# Mutations in a nanobody against the probable GTP-binding protein EngB

Target, bacterial EngB: MIIKDVEFIKSATKPSEYTEPLFLEVAFAGRSNVGKSSLINTLINRKSLVKTSSKPGCTQLINFFLLNGNLSLVDLPGYGYAKVSKKIRAQWGPMIERYLTVRETLRAIVLLIDMRREPQREELDLINWFTAHAIPYRIVLTKADKLSKTKQQKNISAIAKGLGMEQDRLIAFSSKTRLGRDRLWQELDTMLNP

Starting nanobody, numbered sequentially rather than by an antibody scheme: QVQLVESGGSLVQPGGSLRLSCAASGRTSSITVMGWFRQAPGKEREFVAAISMSGGNTNYADSAKGRFTLSRDNTKNTVYLQMNSLKPDDTAVYYCAALARSGDSPYSPHEMYWGQGTQVTVSS

The two are predicted to dock like this:
Amino acid sequence: MIIKDVEFIKSATKPSEYTEPLFLEVAFAGRSNVGKSSLINTLINRKSLVKTSSKPGCTQLINFFLLNGNLSLVDLPGYGYAKVSKKIRAQWGPMIERYLTVRETLRAIVLLIDMRREPQREELDLINWFTAHAIPYRIVLTKADKLSKTKQQKNISAIAKGLGMEQDRLIAFSSKTRLGRDRLWQELDTMLNP
Amino acid sequence: QVQLVESGGSLVQPGGSLRLSCAASGRTSSITVMGWFRQAPGKEREFVAAISMSGGNTNYADSAKGRFTLSRDNTKNTVYLQMNSLKPDDTAVYYCAALARSGDSPYSPHEMYWGQGTQVTVSS
Repeated sequence: MIIKDVEFIKSATKPSEYTEPLFLEVAFAGRSNVGKSSLINTLINRKSLVKTSSKPGCTQLINFFLLNGNLSLVDLPGYGYAKVSKKIRAQWGPMIERYLTVRETLRAIVLLIDMRREPQREELDLINWFTAHAIPYRIVLTKADKLSKTKQQKNISAIAKGLGMEQDRLIAFSSKTRLGRDRLWQELDTMLNP
Repeated sequence: QVQLVESGGSLVQPGGSLRLSCAASGRTSSITVMGWFRQAPGKEREFVAAISMSGGNTNYADSAKGRFTLSRDNTKNTVYLQMNSLKPDDTAVYYCAALARSGDSPYSPHEMYWGQGTQVTVSS
């Protein structure tokens, strides 16, 4: 993937605020602090265009970006932030479900899991949602640079068992070293051009 | 603010060709995408084609593929929709659209701007 330009388009909280469905779309999902902004910035060769949400209690936003004028990238709000109210936690699920249900141009989802942590209920629920909506997805294991290669292999095996899938379906990734960047683009190209 | 002015809409026979133009003015450097939508009587507005200002990448609705070509001039202020092999189903008001940043910051949200429309009628 050659990166020519990337633009922030807008934020949305509900379907009436989404961008016009002009281009094929890839969405990124993951737990708060999993490294989603860093991963997206690494994919698009930017330092900080995609911002980390660091304010608990703030409105959850879906952020739309346009890559090379022809590919929509969507930064979904993170989940599992412990210091938010029950009301805000309850908003996340319906917001994401509406997006997955109404967004006709969505072609692929990248689900991020921190390589150092076991998958939780939210990741399993998301995988079930992607399957139920027949949306292709890939699992990316972030922060690989925090572990030795031996530990990476051990944790990949454990995570694959926890998700009930083969290890070769998991992509090890590091925003620091750019490990997995080219492979992730290759997998995304496959899902966008089946 | 961006202003868009369409031209070229006309009456044409089935199988004919027509070229639409859209000239942008105002804050044209803020435009990231230009394109065309259309609305037939009693129907919702639908996407036809779009072109990126930075790379010239195009995207077409299925109904337009193989028959319509979207291009732009060297100044990036005017886009053209060449429509060939026109069918009665192509009868609609065609609207030029632009996706543009609302401010000077790279974090300013984009807004969609619309022209007034130009009528295309395909009838024998």

All structures and outcomes described here were computed, and none was confirmed by experiment.

## p.Asn57Leu

In the starting nanobody, which served as the first baseline, CDR2 residue Asn57 hydrogen-bonded to the backbone of target Asn68 and lay against target Asn70. With leucine in its place, the modelled interaction got weaker. Leu57 touched only Asn68, and binder Asn59 lost its packing against target Phe23. Leucine probably offered too little in exchange on this polar patch.

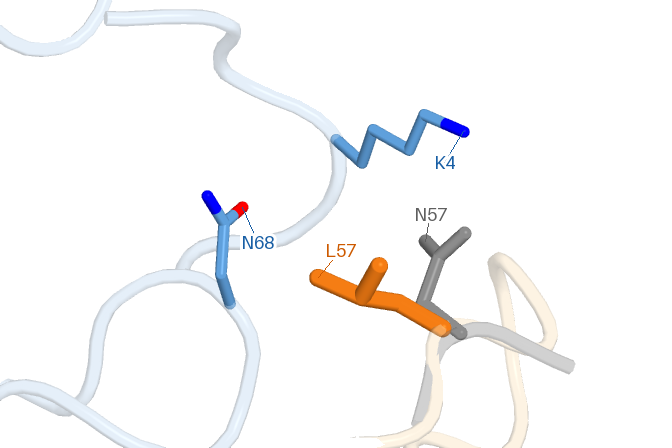
The site of p.Asn57Leu near target Lys4 and Asn68, with the old binder overlaid on the new pose (old side chain gray, new orange, target residues blue). Dashes in these pictures mark polar contacts in a single prediction; the discussion ignores those that don't recur across predictions.

## p.Ser108Ala

Ser108 in CDR3 only grazed target Phe8. The calculation disfavored alanine here. Its own contact was just as faint, but binder Val33, Ser54 and Asn57 lost contacts with target Phe23, Asp5 and Asn70, respectively. Nothing at the mutated site explained these distant changes.

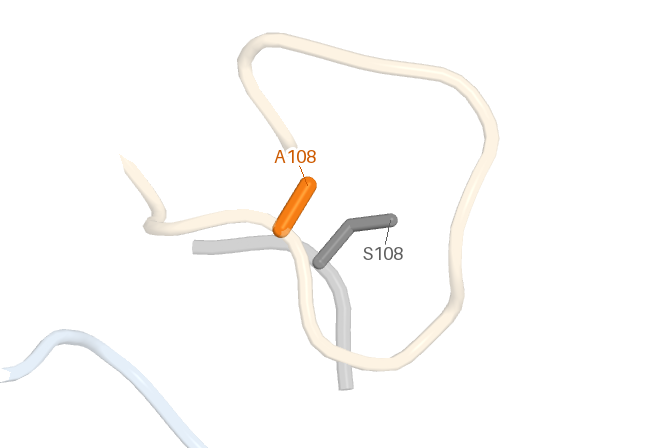
The site of p.Ser108Ala, with no target residue close enough to draw.

## p.His110Val

His110 in CDR3 hydrogen-bonded to the backbone of target Phe8, packed against target Ile9 and paired with it backbone to backbone. Valine was expected to hurt severely, and the mutant had no reliable docked structure. A short, nonpolar side chain presumably could not replace histidine's fit and hydrogen bonding along this target strand.

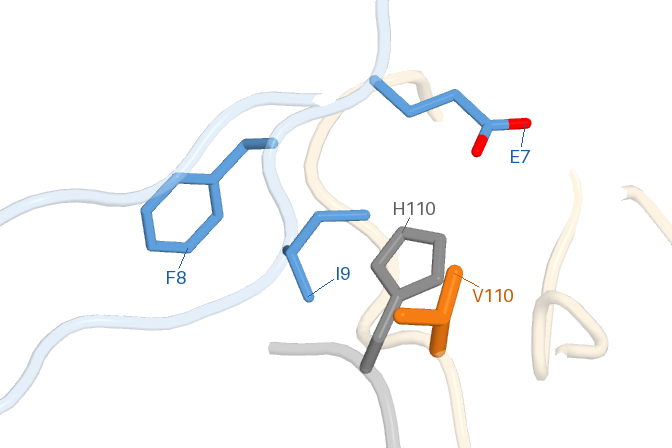
The site of p.His110Val beside target Glu7, Phe8 and Ile9.

## p.Asn57Tyr and p.Tyr107Gly

This mutant changed Asn57, next to target Asn68 and Asn70, and CDR3 residue Tyr107, which packed against target Leu49 and Lys51 and hydrogen-bonded to Lys51 and the Ser48 backbone. The modelled interaction got far weaker, leaving the binding position uncertain. Removing so well-connected a tyrosine was a plausible cause, but the pair could not separate the two effects.

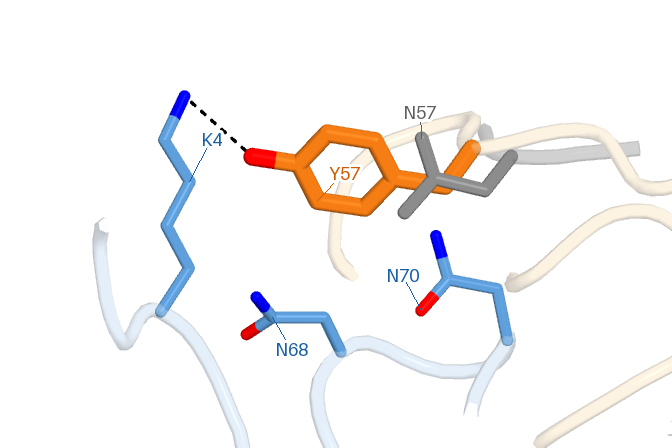
The p.Asn57Tyr site of the double mutant, with target Lys4, Asn68 and Asn70.

## p.Ala50Lys and p.Leu99Phe

Ala50 in CDR2 rested against target Phe23, while Leu99 in CDR3 had no consistent target contact. Enlarging both was strongly disfavored by the calculation, which found no convincing complex. Lysine may have forced a charge against a hydrophobic surface, or phenylalanine may have crowded CDR3; neither was tested alone.

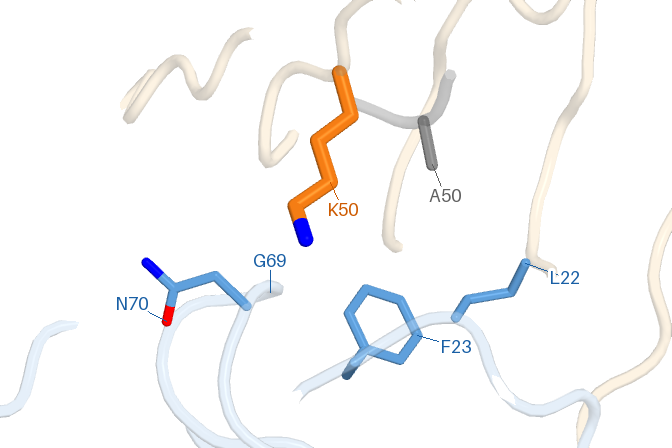
The p.Ala50Lys site of the double mutant, with target Leu22, Phe23, Gly69 and Asn70.

## p.His110Tyr

Here tyrosine replaced the histidine that held target Phe8 and Ile9. This mutation was expected to hurt badly, and the nanobody could not be placed with confidence. Keeping an aromatic ring was not enough, suggesting that the site depended on histidine's particular size and hydrogen-bonding geometry.

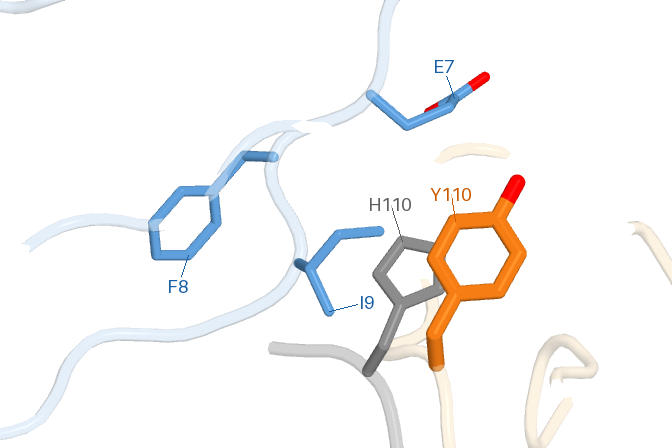
The site of p.His110Tyr beside target Glu7, Phe8 and Ile9.

## p.Tyr107Gly

The side chain of Tyr107, which met target Ser48, Leu49 and Lys51, was now removed on its own. The modelled interaction weakened, though less than when p.Asn57Tyr accompanied it. Gly107 merely brushed target Phe8, and the salt bridge from binder Arg101 to target Glu7 also disappeared. The tyrosine apparently both gripped the target loop and steadied CDR3.

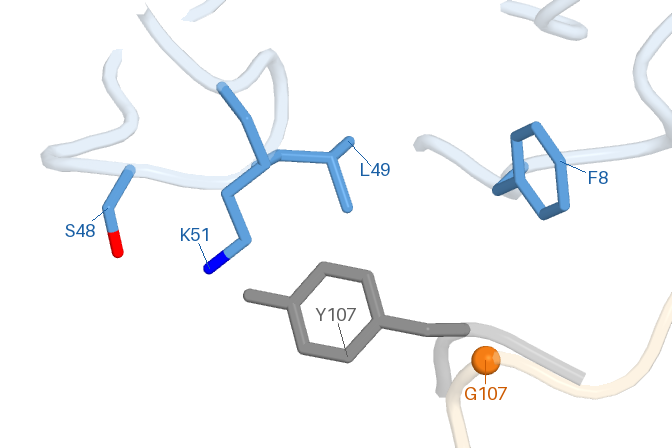
The site of p.Tyr107Gly with target Phe8, Ser48, Leu49 and Lys51.

## p.Ser54Lys

Ser54 in CDR2 made a hydrogen bond to target Asp5. Lysine was favored by the calculation, and this mutant became the baseline. Lys54 packed against Asp5 and formed salt bridges with both Asp5 and target Glu7, so a long, positive side chain probably suited this acidic patch. Elsewhere, framework Phe37 reached target Glu20, while binder Thr32 drew away from Glu7.

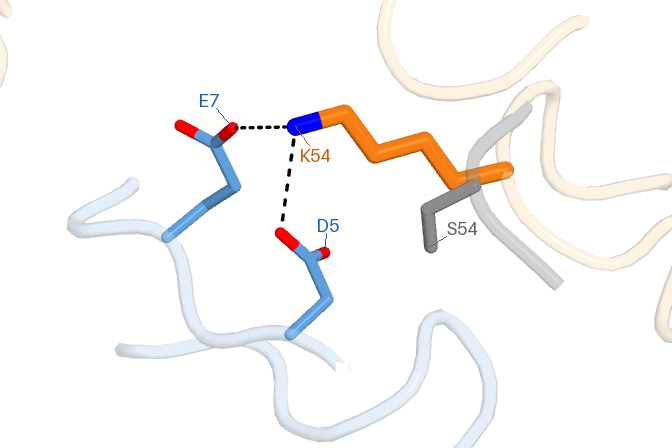
The site of p.Ser54Lys with target Asp5 and Glu7.

## p.Thr32Ser

Thr32 in CDR1 now made only glancing contact with target Glu7 and Leu66. Serine left the modelled interaction essentially unchanged and was not kept. Ser32 and binder His110 both gained hydrogen bonds to Glu7, but Lys54 lost its salt bridge to that residue. The glutamate seemed simply to have exchanged partners.

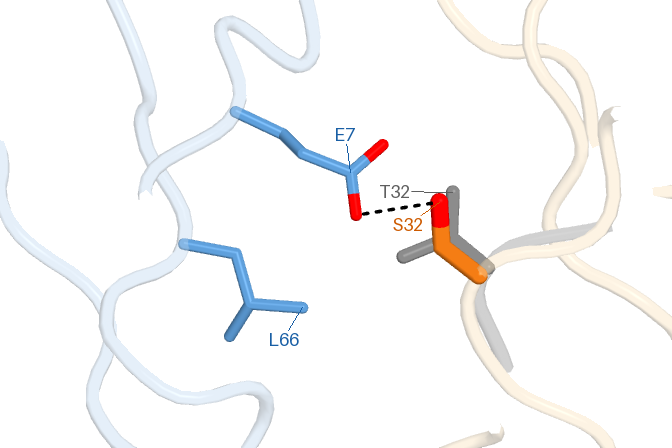
The site of p.Thr32Ser with target Glu7 and Leu66.

## p.Asn57Leu with Lys54 present

Asn57 still bonded to the backbone of target Asn68 and touched Asn70. On this baseline, leucine was expected to hurt. Leu57 packed against target Lys4 and Asn68 but again gave up the hydrogen bond and Asn70. Neighboring contacts shifted in both directions, and the added nonpolar packing apparently did not cover the losses.

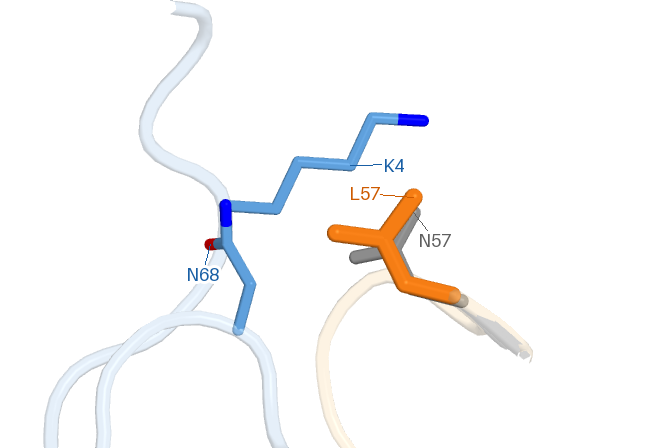
The site of p.Asn57Leu with target Lys4 and Asn68, the old binder overlaid on the new pose.

## p.Lys54Met and p.Tyr107Ala

Lys54 formed salt bridges with target Asp5 and Glu7, and Tyr107 leaned on target Leu49 and Lys51, hydrogen-bonding to the latter. With methionine and alanine in their places, the modelled interaction got much weaker and no dependable complex emerged. Losing both a charge and an aromatic anchor probably mattered, though the share of each was unknown.

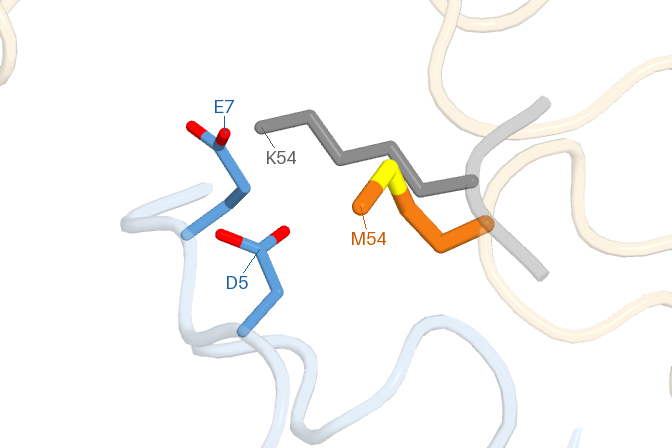
The p.Lys54Met site of the double mutant, with target Asp5 and Glu7.

## p.Ser52Gly and p.Asn57Tyr

In CDR2, Ser52 lay against target Gly69, and Asn57 contacted target Asn68 and Asn70. Together, glycine and tyrosine were expected to help, and both were carried into the next baseline. Gly52 largely withdrew from Gly69, while Tyr57 spanned target Lys4, Asn68 and Asn70. Unlike leucine, the broad ring retained Asn70, so coverage may have counted for more than the lost backbone hydrogen bond. Glycine might have made room for it, but neither mutation could be credited alone.

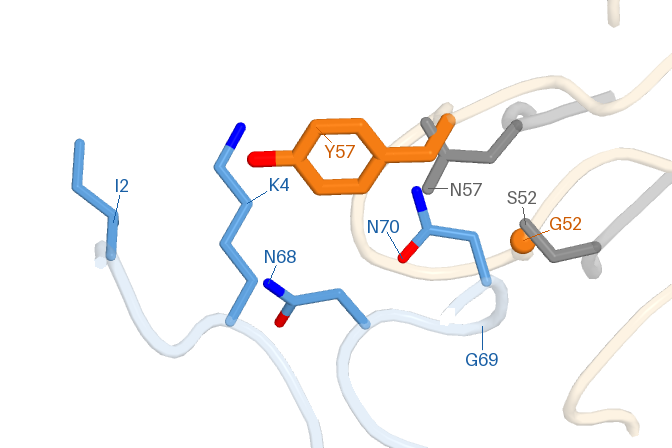
The sites of p.Ser52Gly and p.Asn57Tyr with target Ile2, Lys4, Asn68, Gly69 and Asn70.

## p.Asn59Leu

Asn59 in CDR2 hydrogen-bonded to the backbone of target Leu22. The calculation had no real preference between it and leucine, so the baseline stood. Leu59 packed against target Leu22 and Phe23, and this hydrophobic contact seemed to be an even trade for the hydrogen bond.

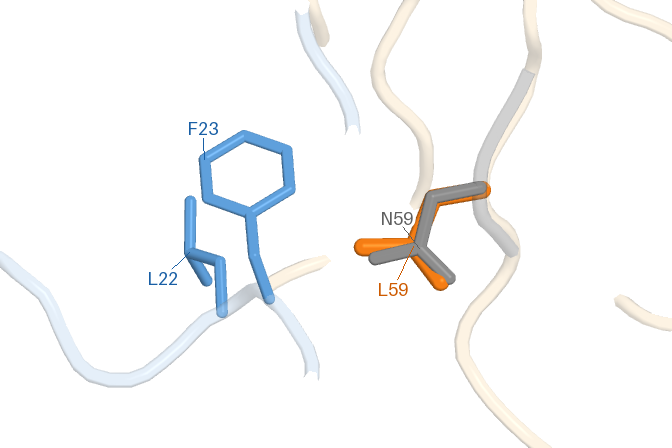
The site of p.Asn59Leu with target Leu22 and Phe23.

## p.Lys54His and p.His110Leu

In this baseline, Lys54 paired with target Asp5, and His110 lay along target Glu7, Phe8 and Ile9. The double mutant was heavily disfavored by the calculation and had no trustworthy docked structure. The result matched the earlier replacements of His110, although trading lysine for a mostly neutral histidine could also have contributed.

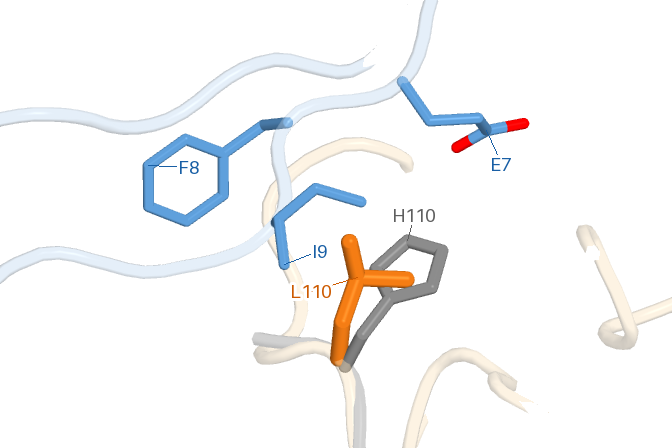
The p.His110Leu site with target Glu7, Phe8 and Ile9, the mutant overlaid on the earlier design's pose.

## p.Val33Ile and p.Ser108Thr

Val33 in CDR1 packed against target Phe23 and Gly69, whereas Ser108 scarcely reached target Phe8. Adding a methyl group to each made the modelled interaction weaker. Ile33 kept Phe23 but exchanged Gly69 for target Leu66, and Thr108 remained peripheral. These small changes did not clearly explain the loss or assign it to either mutation.

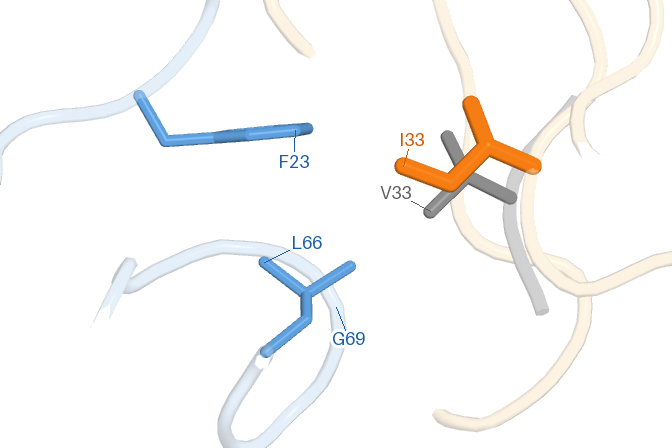
The p.Val33Ile site of the double mutant, with target Phe23, Leu66 and Gly69.

## p.Gly55Phe

Gly55 in CDR2 barely reached target Lys4. With phenylalanine there, the modelled interaction got stronger, and the mutant became the baseline. Phe55 packed against target Lys4, Asp5 and Asn68, probably covering surface that glycine had left open. Binder Val33 and Ala50 also gained contact with target Leu22, and Phe37 with target Glu20, although Lys54 stopped packing against Asp5 and Thr32 against Glu7.

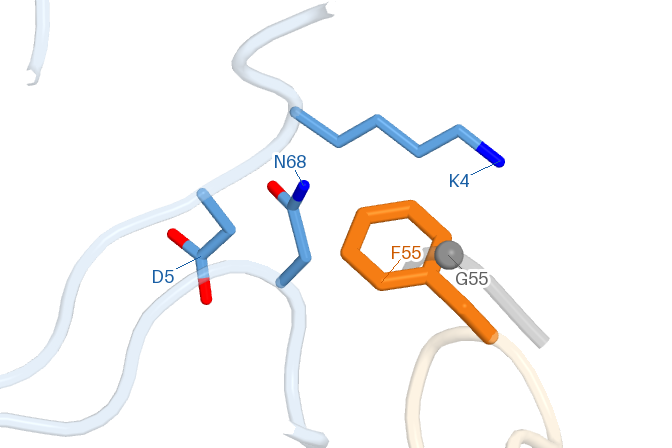
The site of p.Gly55Phe with target Lys4, Asp5 and Asn68.

## p.Pro106Ile

Pro106 in CDR3 skimmed target Phe8. Isoleucine was expected neither to help nor to hurt appreciably, and it was not adopted. Ile106 only brushed Phe8 and target Leu49, while binder Tyr107 lost its hydrogen bond to target Lys51. The position was probably too peripheral to add useful packing.

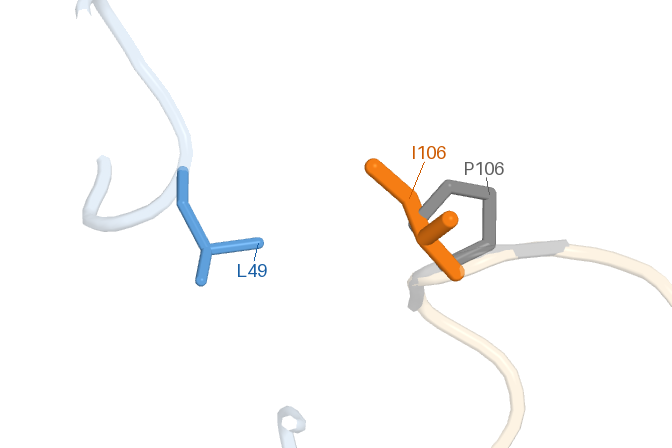
The site of p.Pro106Ile with target Leu49.

## The final design and what EngB favors

The best design carried p.Ser52Gly, p.Ser54Lys, p.Gly55Phe and p.Asn57Tyr, all in CDR2. The calculation favored it by a wide margin over the starting nanobody and placed it on the target with confidence.

Final nanobody: QVQLVESGGSLVQPGGSLRLSCAASGRTSSITVMGWFRQAPGKEREFVAAIGMKFGYTNYADSAKGRFTLSRDNTKNTVYLQMNSLKPDDTAVYYCAALARSGDSPYSPHEMYWGQGTQVTVSS

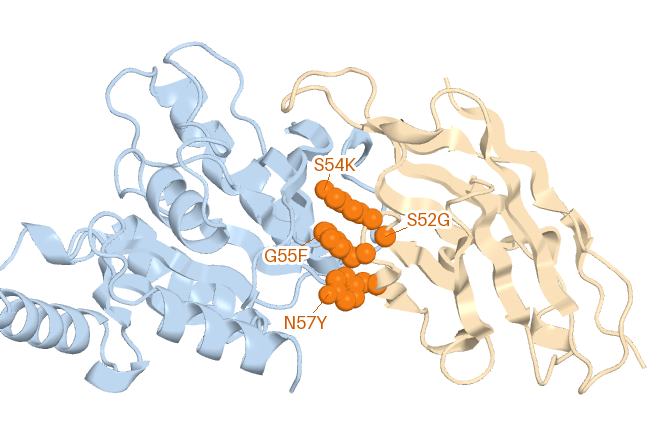
The final complex, with the target pale blue, the binder pale orange and the changed side chains as orange spheres.

The predictions favored keeping the CDR3 anchors: His110 along the target's Phe8–Ile9 strand and Tyr107 against target Ser48, Leu49 and Lys51. Beside them, binder Arg101 supplied a positive charge for target Glu7, and Pro109 met target Lys10. The hydrophobic target pair Leu22 and Phe23 was covered by nonpolar Val33, Phe37, Phe47 and Ala50, with asparagine or leucine equally acceptable at binder position 59.

The predicted gains came from CDR2, with aromatic rings at positions 55 and 57 over the target surface formed by Lys4, Asp5, Asn68 and Asn70. Tyr57, favored together with Gly52, also hydrogen-bonded to Lys4 in the final model. Lysine at position 54 was favored near target Asp5 and Glu7, although its salt bridges were not steady contacts in the final complex.

The predictions argued against replacing His110, stripping the ring from Tyr107, or putting leucine at position 57 or alanine at 108. Larger residues at 33 with 108, and at 50 with 99, were also disfavored, though these were tested only as pairs.